# Side-chain replacements in a nanobody directed at a DNA-binding protein

The starting design is a 120-residue nanobody that sets all three of its CDR loops against a DNA-binding protein, covering a patch of helices and the loops beside them. Every structure and binding outcome described here comes from computation, not measurement.

Target sequence: MAGGGRVPAEASAEHQDFGAAVLEVVDSIPAGHVVTYGDVAALLGSRAARAVGTVLARSGGRHPWWRVVRAGGHPPRGHERDARPHYDAENTPLAAAPTECGYRVDYAMARWNANS

Starting nanobody: QVQLVESGGGLVQAGGSLRLSCAASGFTTPPLIMNWFRRAPGKEREFVAAILPKRGTIFYTDSVQGRFTISRDHAKNTVSLQMNSLRPEDTAVYYCAAVSPEPSGFPTYWGQGTRVTVSA

Computed backbone of the complex, before any changes:
Amino acid sequence: MAGGGRVPAEASAEHQDFGAAVLEVVDSIPAGHVVTYGDVAALLGSRAARAVGTVLARSGGRHPWWRVVRAGGHPPRGHERDARPHYDAENTPLAAAPTECGYRVDYAMARWNANS
Amino acid sequence: QVQLVESGGGLVQAGGSLRLSCAASGFTTPPLIMNWFRRAPGKEREFVAAILPKRGTIFYTDSVQGRFTISRDHAKNTVSLQMNSLRPEDTAVYYCAAVSPEPSGFPTYWGQGTRVTVSA
Repeated sequence: MAGGGRVPAEASAEHQDFGAAVLEVVDSIPAGHVVTYGDVAALLGSRAARAVGTVLARSGGRHPWWRVVRAGGHPPRGHERDARPHYDAENTPLAAAPTECGYRVDYAMARWNANS
Repeated sequence: QVQLVESGGGLVQAGGSLRLSCAASGFTTPPLIMNWFRRAPGKEREFVAAILPKRGTIFYTDSVQGRFTISRDHAKNTVSLQMNSLRPEDTAVYYCAAVSPEPSGFPTYWGQGTRVTVSA
């Protein structure tokens, strides 16, 4: 949660909502595929990958948060165990990793593209 | 072959308005996001506005919020940027861009740019 824990100021009907845009991108990721936090931010013209993480953390698990990974295919920090069943159910390619959880998403195999 | 063609640039006095248009064609995979970027002389290209075609979500960079409006016309396959209350700081080449999910990643396709000059 950002310092002060604040909902963005009310926007006009035409104003952007960065959070809504993040969630629309995330909802579009196909099962079995992933992108990085940086990819989502870059798609939206932002370099603030942490802002993407904040949006997903605030979404209450209502979106496919496990499909957004850290660089190198590492699952969201602190959610490696919670993410694993989702990867298994979606047949997401995984690789061994020298981390406490022992695995990462095989990003080269799993990254989102329109033709895979 | 993907083509993005911008139009509507020109010279305008501060406080004035311009409307940019971008005609998109040649996509085999529908673009995930359509954007406007700009590059002022001597500066890096910066984000201006985005529209996500699926649900129509829109967002802007802070410096243009309230002054610029991005919109999409499905019938004409165009994206527009209405620019009001223009300032000299808005002087830049404006680029239409689109991101499509591809086997090789998320390539950005760029138009040629259209120049906007805002005189004091």

Residues are numbered sequentially along each chain, not by an antibody scheme. The nanobody's CDR1 residues L32 and I33 and its CDR3 residues V99 and F106 gather around target L43, which forms a hydrophobic patch with L44 and W112. CDR2 lies along the target helix bearing F18, A21 and E24, while P101 in CDR3 rests on the target loop from W112 to A114.

Each step makes one or more replacements in the incumbent, the best design so far, and is judged against it. Replaced residues always belong to the nanobody.

## Step 1: F106W

F106 in CDR3, which touches target V35, L43 and W112, becomes tryptophan. The predicted outcome for engagement of the target is essentially no change.

In a shifted pose, W106 keeps those partners, reaches target V25 and hydrogen-bonds to the backbone of target W112. The added contacts bring no evident advantage, and the starting design remains the incumbent.

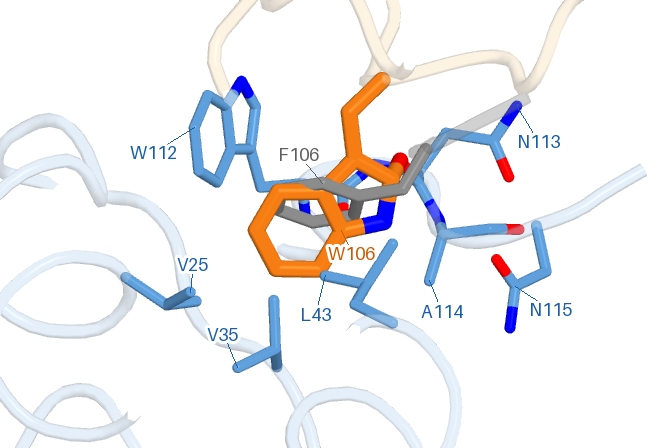
F106W near target V25, V35, L43 and W112, with the old binder laid onto the new pose, the old side chain gray, the new one orange and target residues blue. Throughout, dashed lines are the polar contacts of just the one model drawn; some don't hold up in repeat predictions, and the text doesn't count them.

## Step 2: I33E

I33 in CDR1 rests against target L43 and L44 and is replaced by glutamate. The variant should bind far less tightly than the incumbent.

No reliable pose emerges. A likely reason is that a carboxylate gives up water on approaching the leucines and finds no polar partner in return.

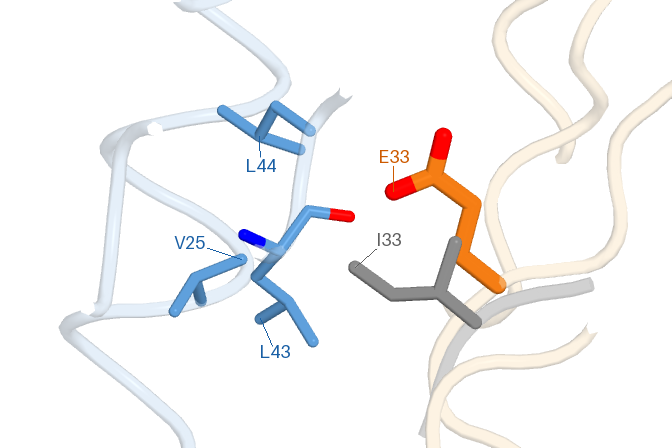
I33E beside target V25, L43 and L44.

## Step 3: F106P

Proline replaces F106, the ring lying against target V35, L43 and W112. Predicted affinity shows no real departure from the incumbent.

The pose shifts and P106 retains only target W112, while nanobody Q65 gains a hydrogen bond to target Q16. The phenyl ring appears dispensable in this background, but a tie leaves the incumbent in place.

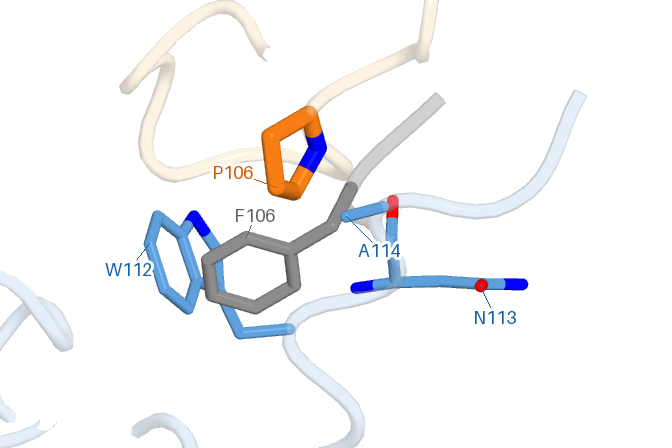
F106P near target W112, N113 and A114, with the old binder laid onto the new pose.

## Step 4: L52H

L52 in CDR2, nestled among target A21, E24 and L44, becomes histidine. The variant's modelled grip on the target is far looser than before.

The complex cannot be placed with confidence. The polar, flat imidazole probably suits this largely nonpolar niche less well than leucine does.

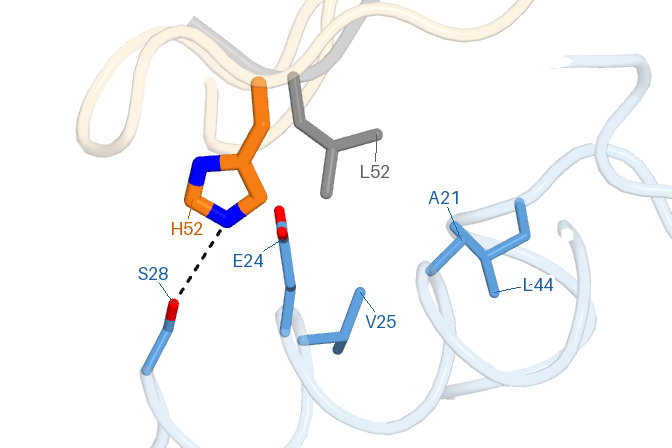
L52H among target A21, E24, V25 and L44.

## Step 5: I33V, I58M and P103S

I33 touches target L43 and L44, I58 in CDR2 pairs its backbone with target Q16 and D17, and P103 in CDR3 grazes target R111, N113 and N115. The computed outcome of replacing all three is no appreciable change.

V33 keeps only target L43, M58 just brushes target D17, and S103 makes a hydrogen bond with target R111 involving the backbone. Unlike glutamate, a smaller hydrophobic residue seems acceptable at position 33, at least in this combination. None of the three is carried forward.

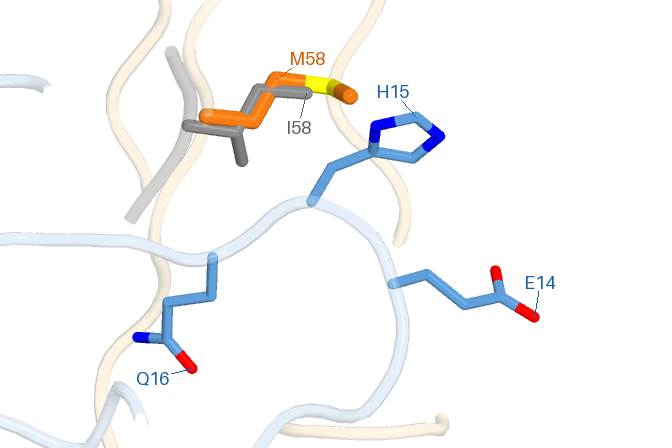
I58M beside target E14, H15 and Q16.

## Step 6: T29V

T29 in CDR1, which only skims target A114, becomes valine. The variant should bind about as well as the incumbent.

V29 makes no lasting contact, and the pose shifts, trading some contacts for others. The position is probably too peripheral for this exchange to matter, and threonine stays.

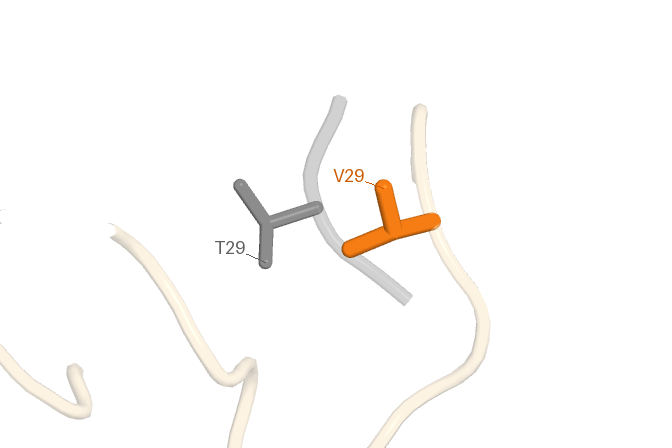
T29V, with the old binder laid onto the new pose and no target residue close enough to draw.

## Step 7: F59T, E102Y and P103S

F59 in CDR2 lies against target F18, A21 and L44, whereas E102 and P103 only graze the target loop around N113. Predicted affinity declines from that of the incumbent.

There is no dependable pose to inspect. Removing the well-seated phenyl ring is a plausible cause, but its effect cannot be separated from those of the CDR3 replacements.

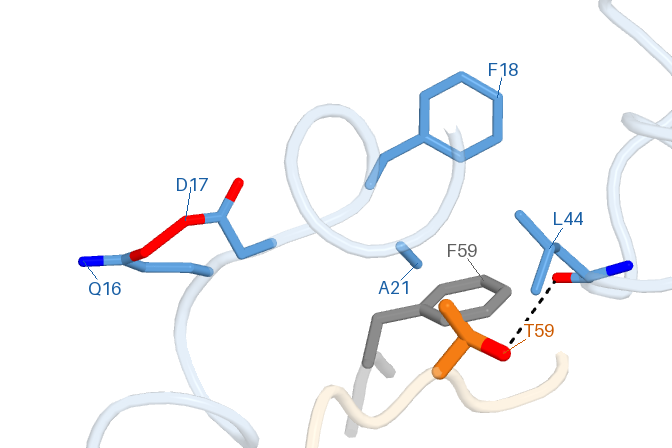
F59T near target F18, A21 and L44.

## Step 8: I58T

Threonine replaces I58, whose main chain hydrogen-bonds to that of target Q16 and D17. The predicted grip is neither appreciably tighter nor looser than before.

Like methionine, T58 has only a glancing contact with target D17. Side-chain identity seems to matter little here, and the incumbent is unchanged.

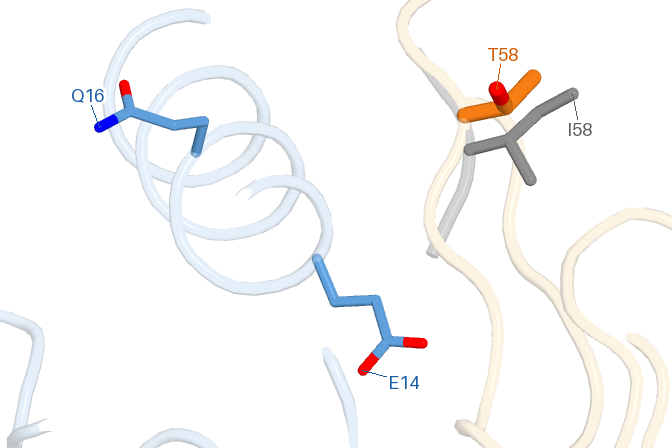
I58T beside target E14 and Q16.

## Step 9: L52R

Arginine takes the place of L52 among target A21, E24 and L44. The predicted outcome for engagement is a large loss.

No trustworthy pose results, although target E24 might have offered a salt bridge. Together with L52H, this suggests that the niche needs nonpolar packing more than a polar or charged partner.

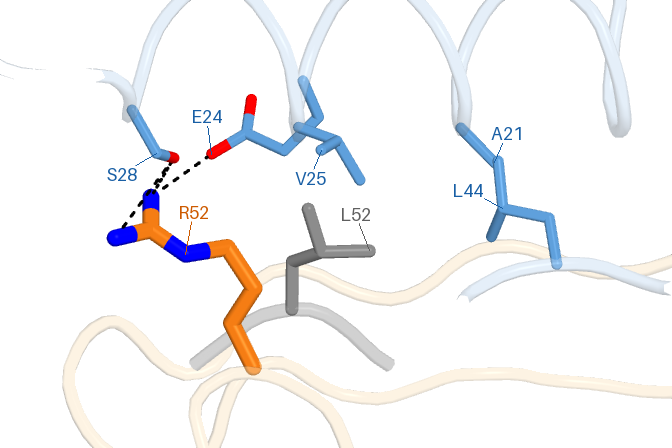
L52R among target A21, E24, S28 and L44.

## Step 10: L32F, P103L and P107T

L32 in CDR1 touches target L43 and W112. In CDR3, P103 skims the target loop around N113, and P107 has no persistent contact. The variant should bind more tightly than the incumbent, and it takes over with all three replacements.

F32 lies against target V25, S28 and W112, while L103 remains marginal and T107 makes no lasting contact. Elsewhere, nanobody F47, K54 and E102 gain contacts, and I33, P101 and F106 lose some. The larger ring reaching from helix to loop may explain the gain, but removing two prolines could also let CDR3 settle differently.

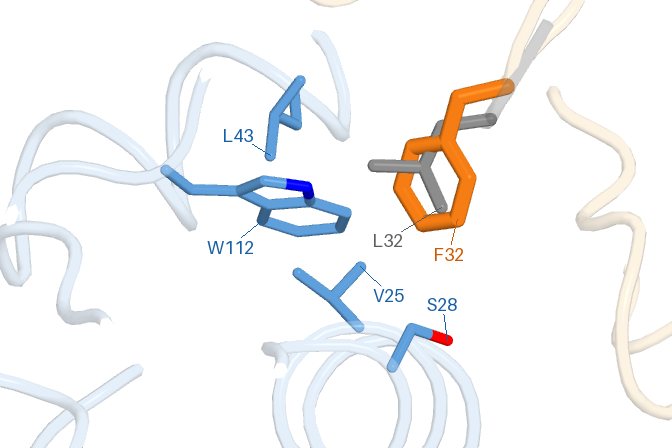
L32F among target V25, S28, L43 and W112.

## Step 11: P101L

P101 in CDR3, now resting on target N113, becomes leucine. Predicted affinity improves over the incumbent, and L101 is carried forward.

The new side chain extends across target W112, N113 and A114. This replacement is made alone, so the gain belongs to it, probably because leucine covers more of the loop than the compact proline ring can.

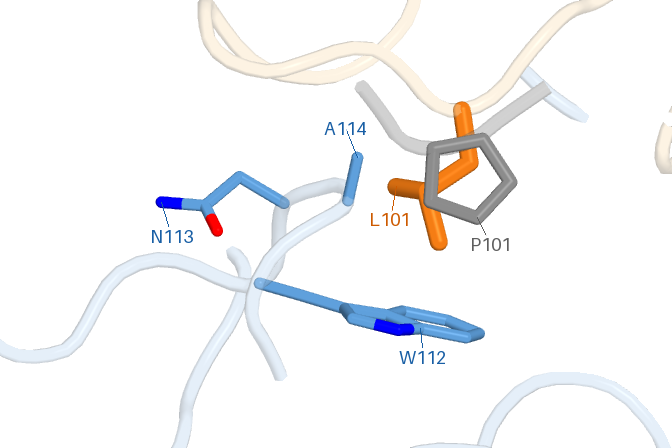
P101L against target W112, N113 and A114.

## Step 12: F59W, V99M and G105N

In the incumbent, F59 touches target D17 and F18, V99 touches target L43, and G105 in CDR3 skims target R111 to N113. With all three enlarged, the modelled grip is far looser than before.

W59 meets target F18 and L44 and hydrogen-bonds to the latter's backbone, M99 stays on target L43, and N105 remains marginal. The pose shifts, however, parting F32 from target S28 and W112, and L101 from target N113. Added bulk may displace useful packing, though no single replacement can be blamed.

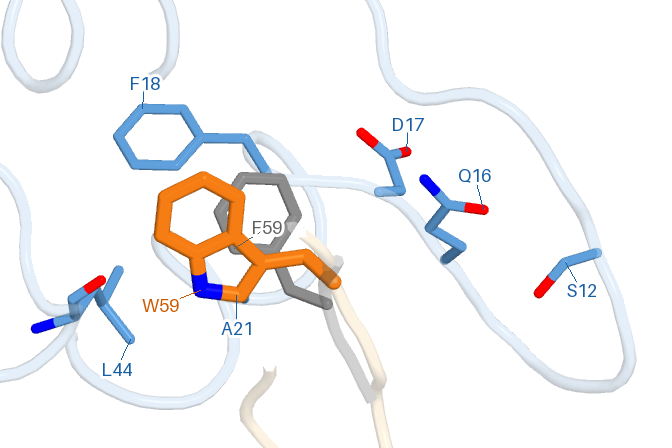
F59W near target D17, F18, A21 and L44.

## Step 13: R55G, V99I and E102G

R55 in CDR2 lies along target E24 and forms a salt bridge with target D27. V99 touches target L43, and E102 pairs its backbone with target A114. The computed outcome for engagement is a large loss.

In the shifted pose, both glycines keep their backbone hydrogen bonds and I99 still meets target L43, but the arginine's packing and salt bridge are gone. That loss may be responsible, as may the flexibility that glycine adds to each loop.

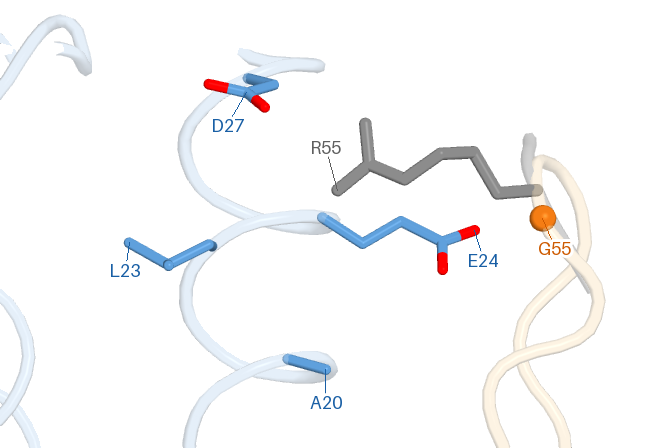
R55G near target A20, L23, E24 and D27.

## Step 14: R55Y, T57V and E102L

R55 pairs with target D27, and both it and T57 in CDR2 hydrogen-bond to target E24. E102 bonds to the backbone of target A114. The variant should bind far less tightly than the incumbent.

The pose moves. Y55 still touches target E24, V57 sits on target A20 and A21, and L102 meets target W112 and N115, but the salt bridge and those hydrogen bonds to E24 vanish. Steps 13 and 14 both suggest that this acidic face needs polar partners, although neither isolates a replacement.

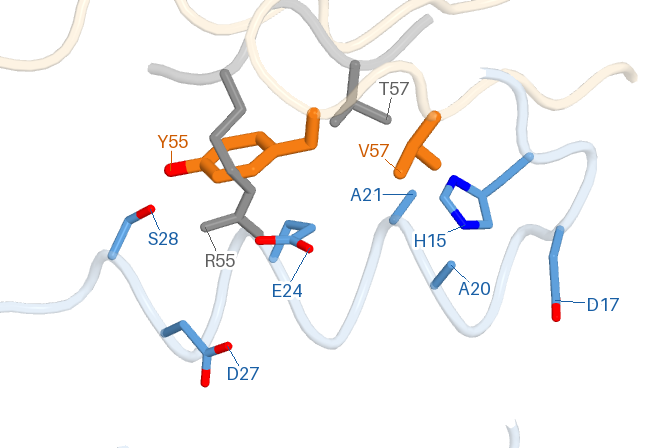
T57V and R55Y near target A20, A21, E24 and D27.

## Step 15: F32Y

F32, which in the incumbent touches target S28, L43 and W112, gains a hydroxyl group. Predicted affinity declines from that of the incumbent.

Y32 holds no stable contact, and in the altered pose I33 and L101 also lose some packing. The site probably lacks either room or a hydrogen-bond partner for the hydroxyl.

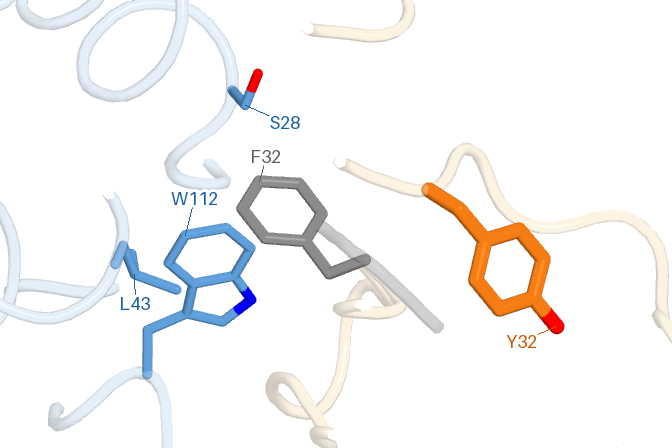
F32Y near target S28, L43 and W112.

## Step 16: F32S

Serine replaces the same ring among target S28, L43 and W112. The expected grip is far looser than before.

No convincing pose is found. A small polar side chain presumably leaves the hydrophobic patch uncovered. With tyrosine also disfavored, position 32 appears to need nonpolar bulk.

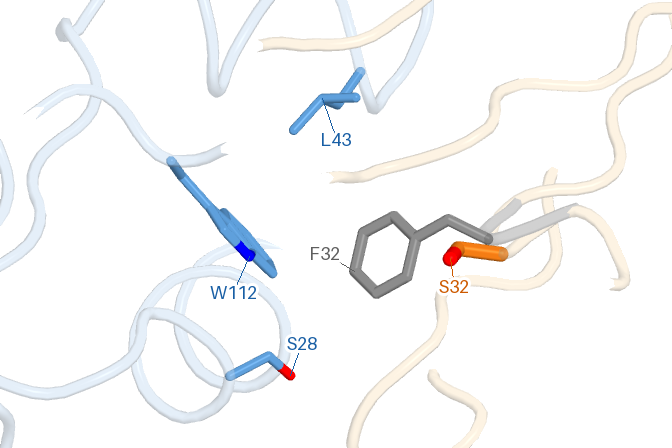
F32S near target S28, L43 and W112, with the variant laid onto the earlier design's pose.

## Step 17: L101T

L101, spanning target W112, N113 and A114, becomes threonine. The predicted outcome for engagement is a large loss.

T101 reaches only target W112, and nanobody E102 and S104 lose hydrogen bonds to target A114 and R111, respectively. As in the comparison with proline, leucine's reach seems to help hold CDR3 against this loop.

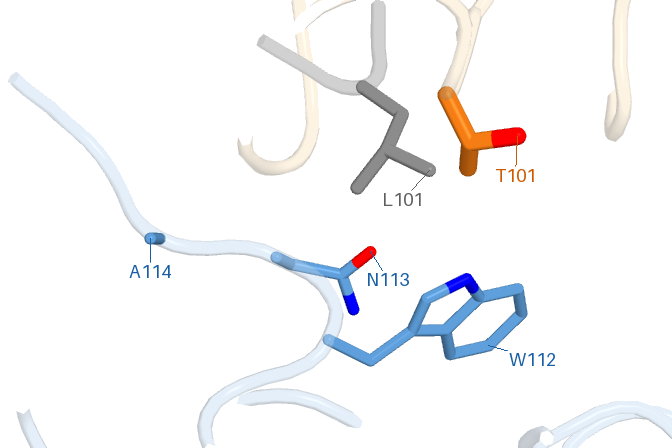
L101T against target W112, N113 and A114.

## Step 18: F106W

F106, which in the incumbent touches target L43 and W112, becomes tryptophan. The variant should bind more tightly than the incumbent, and it is kept.

In a shifted pose, W106 contacts target D39, L43, W112, N113 and A114, and its backbone pairs with target N113 and N115. R55 gains a salt bridge to target E24, while F32 leaves target S28 and W112 and meets E24. The same replacement makes no predicted difference in step 1, so its value depends on the background. The intervening replacements, which remove three CDR3 prolines, may allow the loop to lie differently.

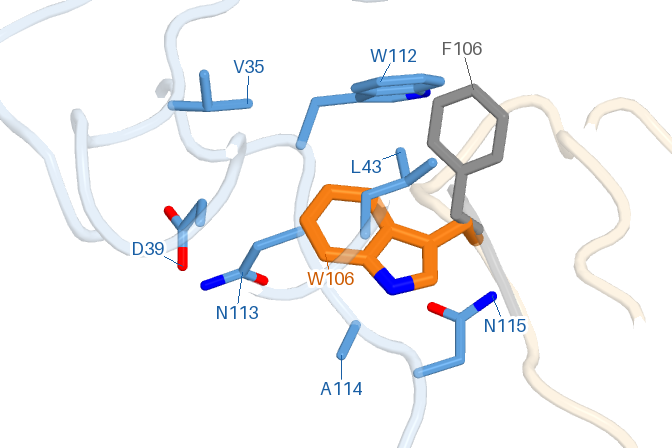
F106W near target D39, L43 and W112 to N115, with the old binder laid onto the new pose.

## The design with L32F, P101L, P103L, F106W and P107T

The best design in the series carries these five replacements and is predicted to bind far better than the start.

Final nanobody: QVQLVESGGGLVQAGGSLRLSCAASGFTTPPFIMNWFRRAPGKEREFVAAILPKRGTIFYTDSVQGRFTISRDHAKNTVSLQMNSLRPEDTAVYYCAAVSLELSGWTTYWGQGTRVTVSA

Its interface is modelled with confidence. CDR2 follows the target helix around A21, and CDR3 runs along the target loop, where nanobody E102, S104 and T107 hydrogen-bond to target N115. The framework also takes part: nanobody F37 and F47 rest on target G45, and nanobody E44 forms a salt bridge with target R47.

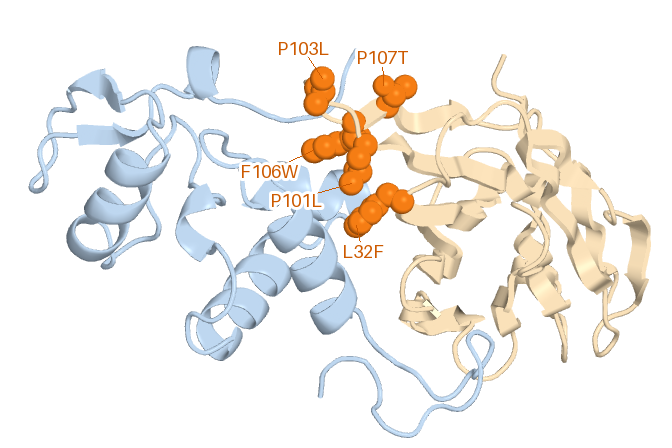
The whole final complex, with the target pale blue, the binder pale orange and side chains that differ from the start as orange spheres.

## What this target wants from a binder

The predictions favor nonpolar side chains over the target surface formed by A21, V25, L43, L44 and W112. On the nanobody, that means phenylalanine at 32, an aliphatic residue at 33, and leucine at 52 and 101. Tryptophan at 106 helps once the other retained replacements are present. Evidence from combined replacements also favors keeping F59 and V99, along with R55 and T57 as polar partners for the target's acidic helix face. Positions 29 and 58 tolerate the replacements tried.

The predictions disfavor polar or charged side chains at 32, 33, 52 and 101, even a single added hydroxyl on F32. They also argue against enlarging 59, 99 and 105 together, and against combinations that strip away the polar contacts to target E24 and D27.